# Side-chain replacements in a minibinder against an HD domain-containing protein

The target is an HD domain-containing protein from Dacrymycetaceae.

Target sequence: MQGYTPYQQELLKLAEQLMHSEMANNDPSHDVFHVLRVRKTAIRLADSLAHSTALNIWMVDMAALLHDINDHKYATSTSGTVGLKEIYERMSRDDAAQLEWILERVSWSKEKRRREEGTWGELEEACVELHCVQDADRLDAIGAFGIMRCAAFSAVTKRPLYAEGRNDTAIAHFHEKLLNIAGSLKTELGTQLGIRRHQVMLDFLASVDDEVKDINLS

Starting binder: SFEEREERLRERAIEYLRENGRSKGVTERIRELFVEEFGEGAAEALSRSVRRLVESWRDEGIRPSESDIRYTVALLLRALREKRRRDEDDDR

Modelled complex:
Amino acid sequence: MQGYTPYQQELLKLAEQLMHSEMANNDPSHDVFHVLRVRKTAIRLADSLAHSTALNIWMVDMAALLHDINDHKYATSTSGTVGLKEIYERMSRDDAAQLEWILERVSWSKEKRRREEGTWGELEEACVELHCVQDADRLDAIGAFGIMRCAAFSAVTKRPLYAEGRNDTAIAHFHEKLLNIAGSLKTELGTQLGIRRHQVMLDFLASVDDEVKDINLS
Amino acid sequence: SFEEREERLRERAIEYLRENGRSKGVTERIRELFVEEFGEGAAEALSRSVRRLVESWRDEGIRPSESDIRYTVALLLRALREKRRRDEDDDR
């Protein structure tokens, strides 16, 4: 975003470098390109709010770049941990505290766990920077890219695409999680974008049902 | 200096919350730390949402993480700096 200070520009460069090095060899469900789509979407969501809400767009940018570093769903790396620590050490204490706090809260699973534990409260509800990154990440999990990413994840984890009576399939994952995401979006623009992406998934699943019926008619 | 007092307050608040974040009286003790370092006006920097968060750690029996503590203290210090800036603007 225009108007970043030299301090902010240097830290963004470090975050970009860490993201590229850590995500370079990942499968398509969480690669460099996923992060770049999340980054662009998060900034678009932040821009839509900037005229009516005070927010730190630079913090949104940093958090989007780093949101998948050391994700528990994917392999944790020593280089990712060291790289994050080096970035925090170059930040002001306030910026590092905010970034670390945001990164621990971006994912759907982390929010769900904290709500179940009763630790999702007023700070989380007020942090617009967090909401932009959460929505951007969740928007990339649904719709056309979400369908493709779900299949890629099933391939990497050797899970079936579809199997009657099983809960570990790609199709089951839509019903367990992905169809609930649009209702959880937090920004106005994110909610608008989520409506169409949700419908794409419903149409896709209807086609799956039709093809399964065709298979079973014999 | 002012920066030295602010950093001392940060360190004291983090250390206190690390050891006592679930204790009875935690909100009043944090208030006392702010007043000790910056006077009675500093107590106004405590926001309702931060106070509720700290109290929920006590009430739920949940040990706050290091990042919860650091971010909570960062928010308190930001509010303190904003109050002081407003007070200086009013004096001009």

All structures and binding effects described here are computed predictions, not measurements.

## S67W

Replacing S67 in binder helix 5 with tryptophan is predicted to be severely damaging. The serine rests against target E100 and hydrogen-bonds to target E104, whereas the tryptophan design has no reliable bound arrangement. The large ring probably cannot fit where a small hydroxyl meets the target helix. The starting binder remains the working design.

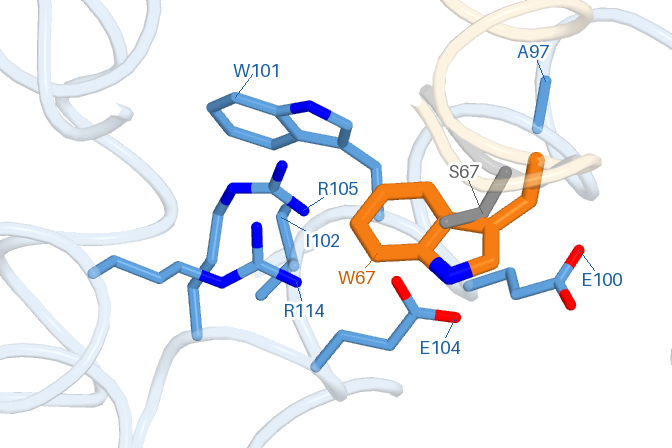
S67W laid onto the earlier pose, with the old side chain gray, the new one orange and target residues, including E100, W101 and E104, blue. In every panel, a dashed line is a polar contact in that particular model; the text goes by what most predictions agree on, which may be fewer bonds.

## L77M

L77M, also in helix 5, ranks better and enters the working design. Leucine has no consistent contact with the target, while methionine just reaches target D94. A longer, more flexible side chain may follow this surface more easily, though so faint a contact is only a partial explanation.

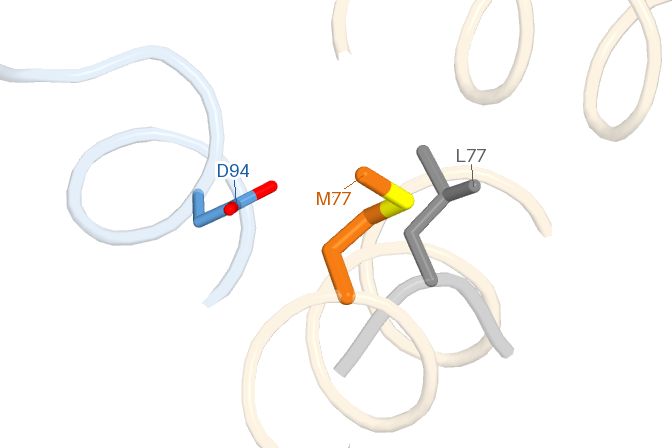
L77M beside target D94.

## D90R

Near the end of helix 5, D90R brings a predicted gain and is carried forward. Neither aspartate nor arginine engages the target here, so contacts do not explain the result. The charge reversal might ease repulsion within the binder's acidic tail.

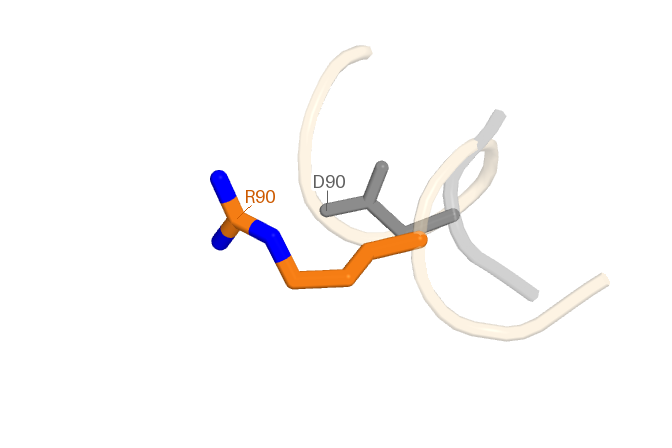
D90R, with no target residue near enough to draw.

## R5K and R78N

Together, R5K in helix 1 and R78N in helix 5 are predicted to strengthen binding greatly, and both join the working design. Binder position 5 stays off the interface. Before the replacement, R78 lies against target D94, hydrogen-bonds to that residue's backbone and to target Q98, and forms a salt bridge with target D95. N78 merely grazes Q98.

Contacts appear elsewhere: binder E11 pairs with target R93, while binder S56 and W57 settle against target E122 and L123, respectively. Removing the long arginine may let the binder seat better overall, but neither replacement can be credited separately.

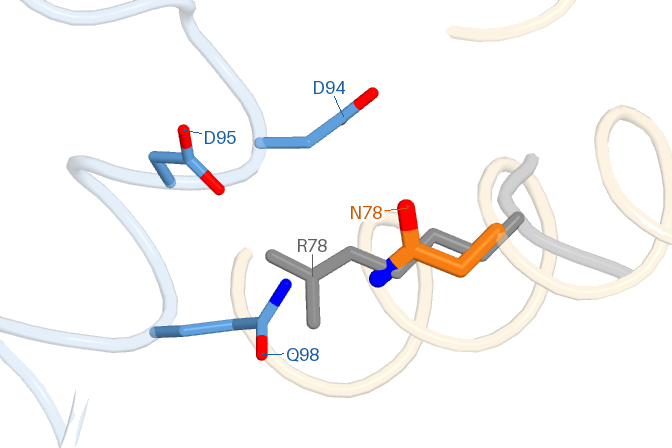
R78N with target D94, D95 and Q98.

## M77L and R90D

Restoring two starting residues in helix 5 with M77L and R90D ranks worse, so M77 and R90 stay. Methionine by now packs against target D94, which leucine only brushes, and position 90 remains out of contact. Binder D68 gains contact with target L123, but binder E11 loses its salt bridge to target R93. The loss agrees with the earlier single replacements, without showing which reversal matters more.

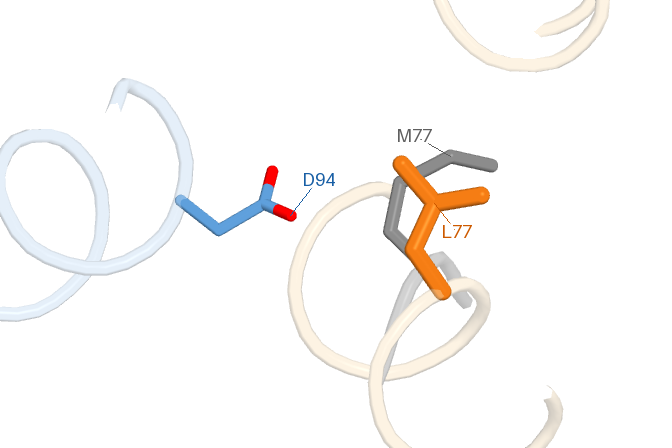
M77L next to target D94.

## I62S and Y71I

Combining I62S, in the loop before helix 5, with Y71I, within that helix, gives a large predicted loss. In the working design, I62 leans on target T119 and Y71 nestles among target Q98, W101 and L123. The altered binder cannot be placed with confidence and is set aside. Both replacements remove nonpolar packing surface, and either could be responsible.

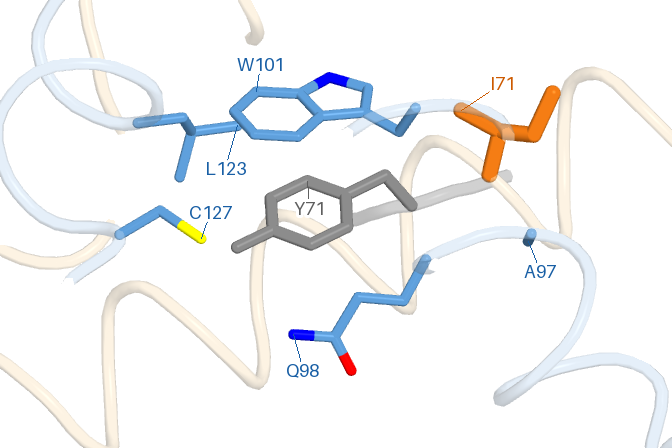
Y71I among target residues including Q98, W101 and L123.

## A74K

The design carrying A74K in helix 5 ranks far worse and is dropped. Alanine's methyl group sits directly against target D94, and with lysine no dependable complex emerges. Although a positive charge looks suited to a neighboring aspartate, the helices probably approach too closely to admit a long side chain.

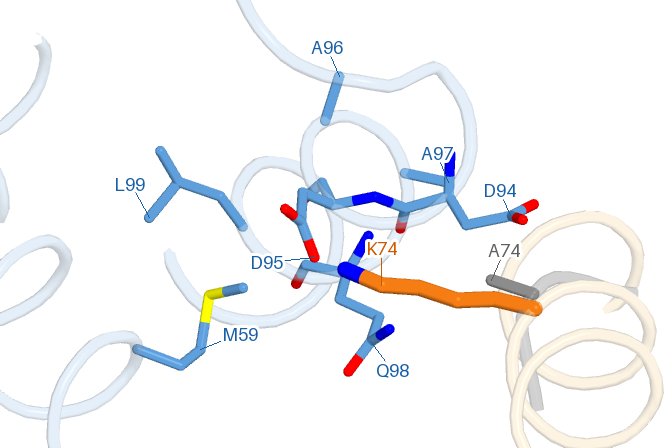
A74K laid onto the earlier pose, with target residues including D94, A97 and Q98.

## E7M and R52E

E7M in helix 1 and R52E in helix 4 are predicted to be tolerated, leaving the ranking about level. Binder E7 and R52 form salt bridges with target R93 and E122, respectively. Afterward, M7 only skims R93 and E52 has no lasting partner. These bridges appear dispensable, perhaps because water competes for surface charges. The working design keeps E7 and R52.

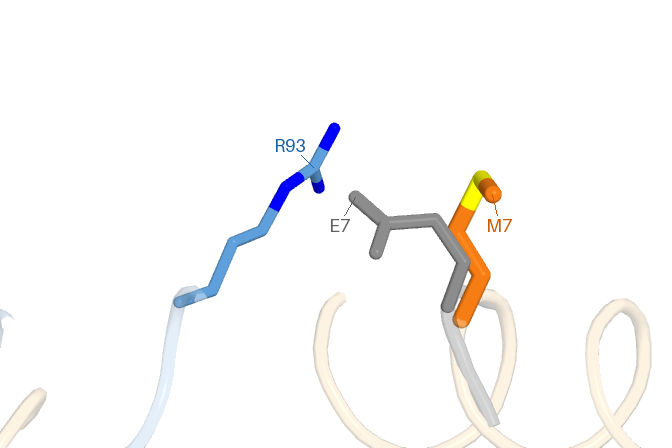
E7M beside target R93.

## Y71V

Y71V in helix 5 is predicted to weaken binding sharply and is not adopted. Tyrosine spans target Q98, W101 and L123, while valine leaves the binder without a convincing placement. A short, branched side chain probably cannot cover the same surface as the aromatic ring, and it favors a helix less. That reading also fits the design containing Y71I.

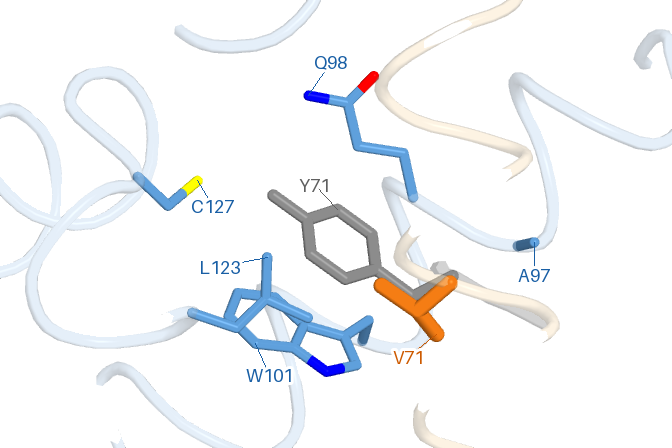
Y71V facing target residues including Q98, W101 and L123.

## N78L

A predicted loss follows from N78L in helix 5, so asparagine stays. Its light touch on target Q98 disappears, and leucine finds no contact in its place. A hydrophobic group may be poorly suited to this polar edge when it has nothing to bury against.

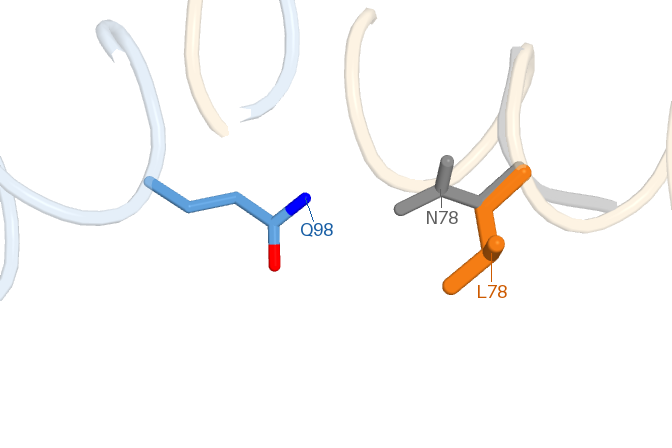
N78L near target Q98.

## N78H

At the same position, N78H ranks about level with the working design, which keeps N78. Histidine also gives up the slight contact with target Q98, so that contact is unlikely to explain the leucine result. Polar character seems to matter more here than touching the target.

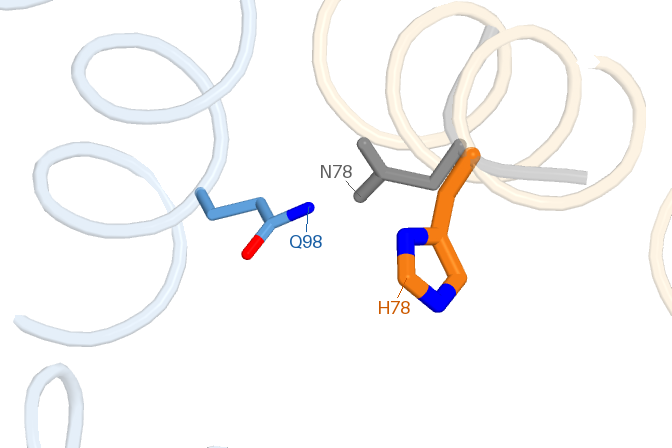
N78H near target Q98.

## E44D and M77L

Pairing E44D in helix 3 with M77L in helix 5 is predicted to be tolerated, and the working design is unchanged. Neither acid at position 44 engages the target. Leucine again reduces the packing against target D94 to a graze, and binder E11 again loses target R93. Given the earlier gain from L77M, either methionine's advantage depends on context or E44D offsets its removal; the contacts do not settle which.

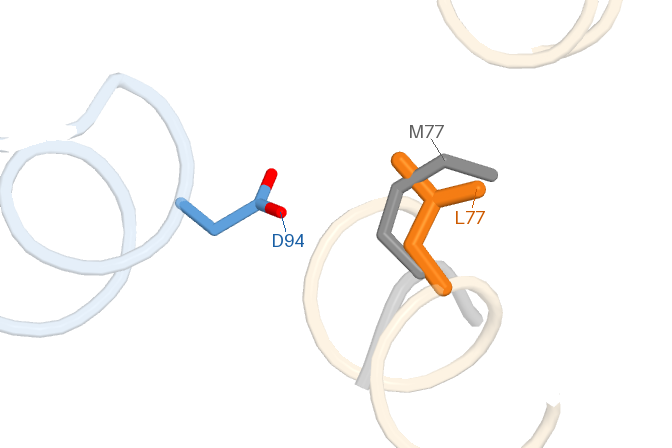
M77L alongside target D94.

## D68E

Lengthening an acidic side chain in helix 5 with D68E ranks far worse, and aspartate is retained. D68 hydrogen-bonds to target W101 and forms a salt bridge with target R105, while lying near the like charge of target E124. The glutamate design yields no trustworthy bound structure. Since the charge is conserved, geometry is the likely cause: the extra methylene could misalign the carboxylate or push it toward E124.

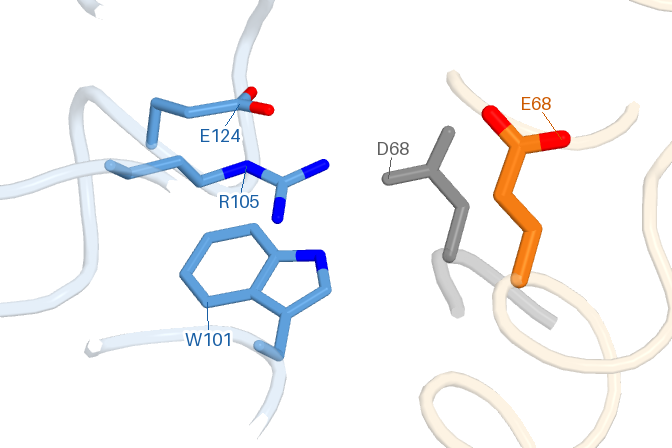
D68E with target W101, R105 and E124.

## I62A

In the binder loop, I62A is predicted to be highly damaging and is not kept. Isoleucine packs against target T119, whereas alanine hardly reaches G118 and T119 in the target's loop. Binder L53 and E60 also lose their packing on target E122, although E60 escapes that residue's like charge. The isoleucine's bulk may therefore help hold neighboring helix 4 against the target.

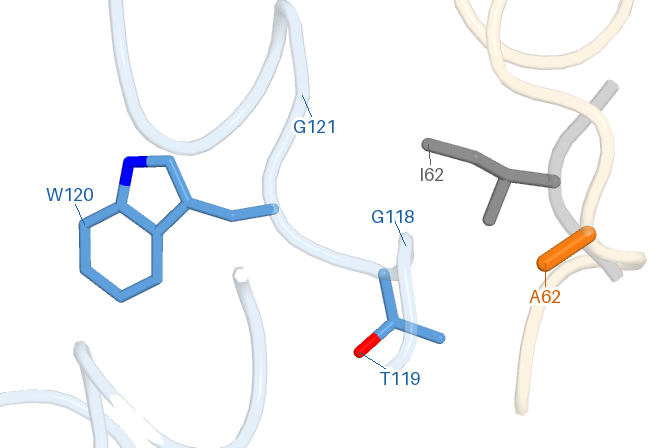
I62A beside target G118, T119, W120 and G121.

## W57L

With W57L in helix 4, the design ranks worse, so tryptophan remains. Its ring lies against target L123, which leucine scarcely meets. Binder D68 picks up contact with L123, but binder E60 loses its packing on target G121 and its hydrogen bond to the backbone of target E122, along with the close approach of their charges. The broad ring plausibly supports the fit of this whole patch.

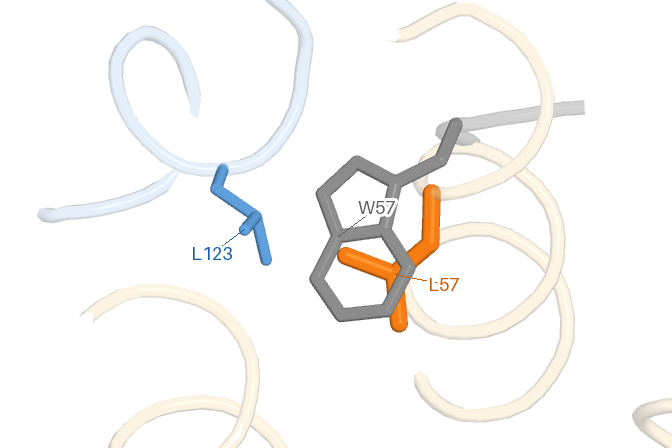
W57L next to target L123.

## R10Q

R10Q in helix 1 produces a large predicted loss and is discarded. Arginine rests along target R93 and forms a salt bridge with target D94. Glutamine keeps the packing and hydrogen-bonds to both residues, but lacks the charge. Farther away, binder E60 loses its packing on target G121 and E122, and binder I62 leaves target T119. This suggests that the charge pair helps orient the entire binder.

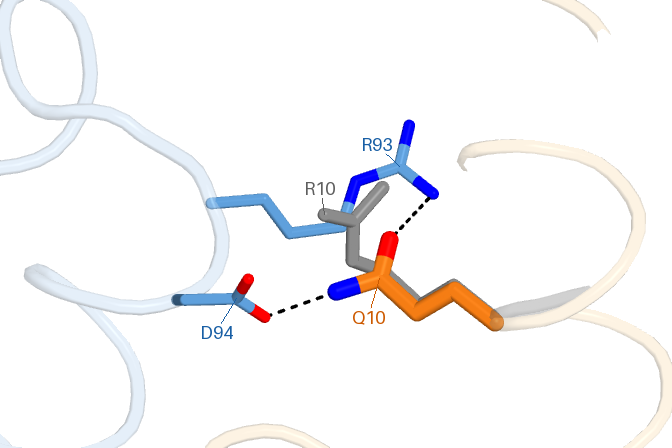
R10Q with target R93 and D94.

## E11Y

E11Y, also in helix 1, makes little difference to the ranking, and the working design keeps glutamate. The salt bridge to target R93 disappears, and tyrosine establishes no regular contact. As in the design containing E7M, an individual acidic partner for R93 appears expendable.

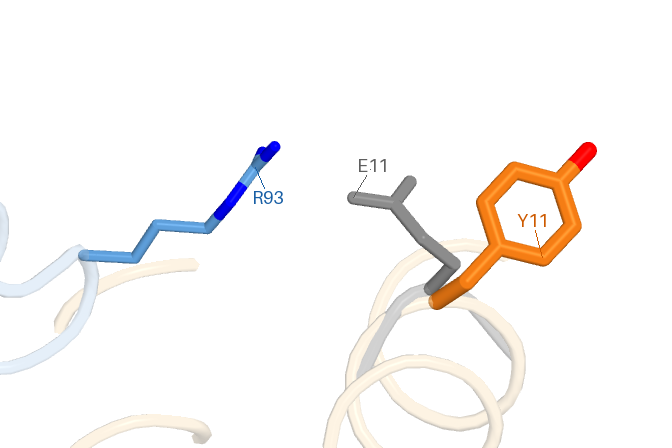
E11Y near target R93.

## R5K, L77M, R78N and D90R together

The best design overall carries these four replacements. It ranks far better than the starting binder, and its interface is predicted with confidence.

Final binder: SFEEKEERLRERAIEYLRENGRSKGVTERIRELFVEEFGEGAAEALSRSVRRLVESWRDEGIRPSESDIRYTVALLMNALREKRRRDEDRDR

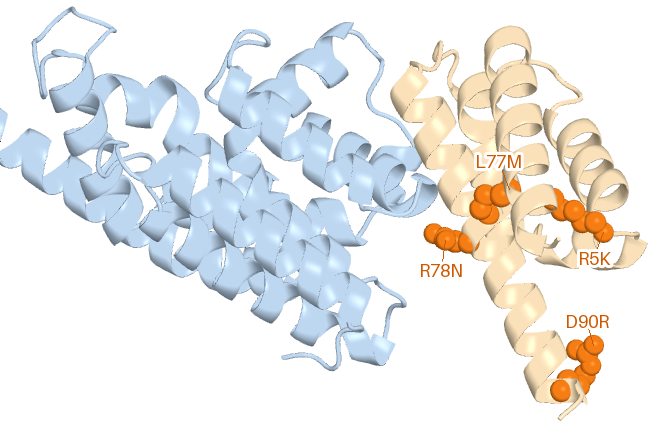
The whole final complex, with the target pale blue, the binder pale orange and the side chains that differ from the start as orange spheres.

## What the predictions favor

The predictions favor a close fit along binder helix 5: a small polar S67 at target E104, a short acidic D68 at target W101 and R105, an aromatic Y71 across target Q98, W101 and L123, and a tiny A74 against target D94. Around that helix, they favor positively charged R10 opposite target D94, and bulky hydrophobic W57 and I62 against target L123 and T119, respectively.

At the margins, binder position 78 does best with asparagine or histidine, and position 90 with arginine, while the preference for M77 is less consistent. The salt bridges from binder E7, E11 and R52 leave room for variation. To preserve predicted binding, avoid adding bulk at binder positions 67 and 74, lengthening 68, shrinking 57, 62 or 71, neutralizing 10, or placing leucine at 78.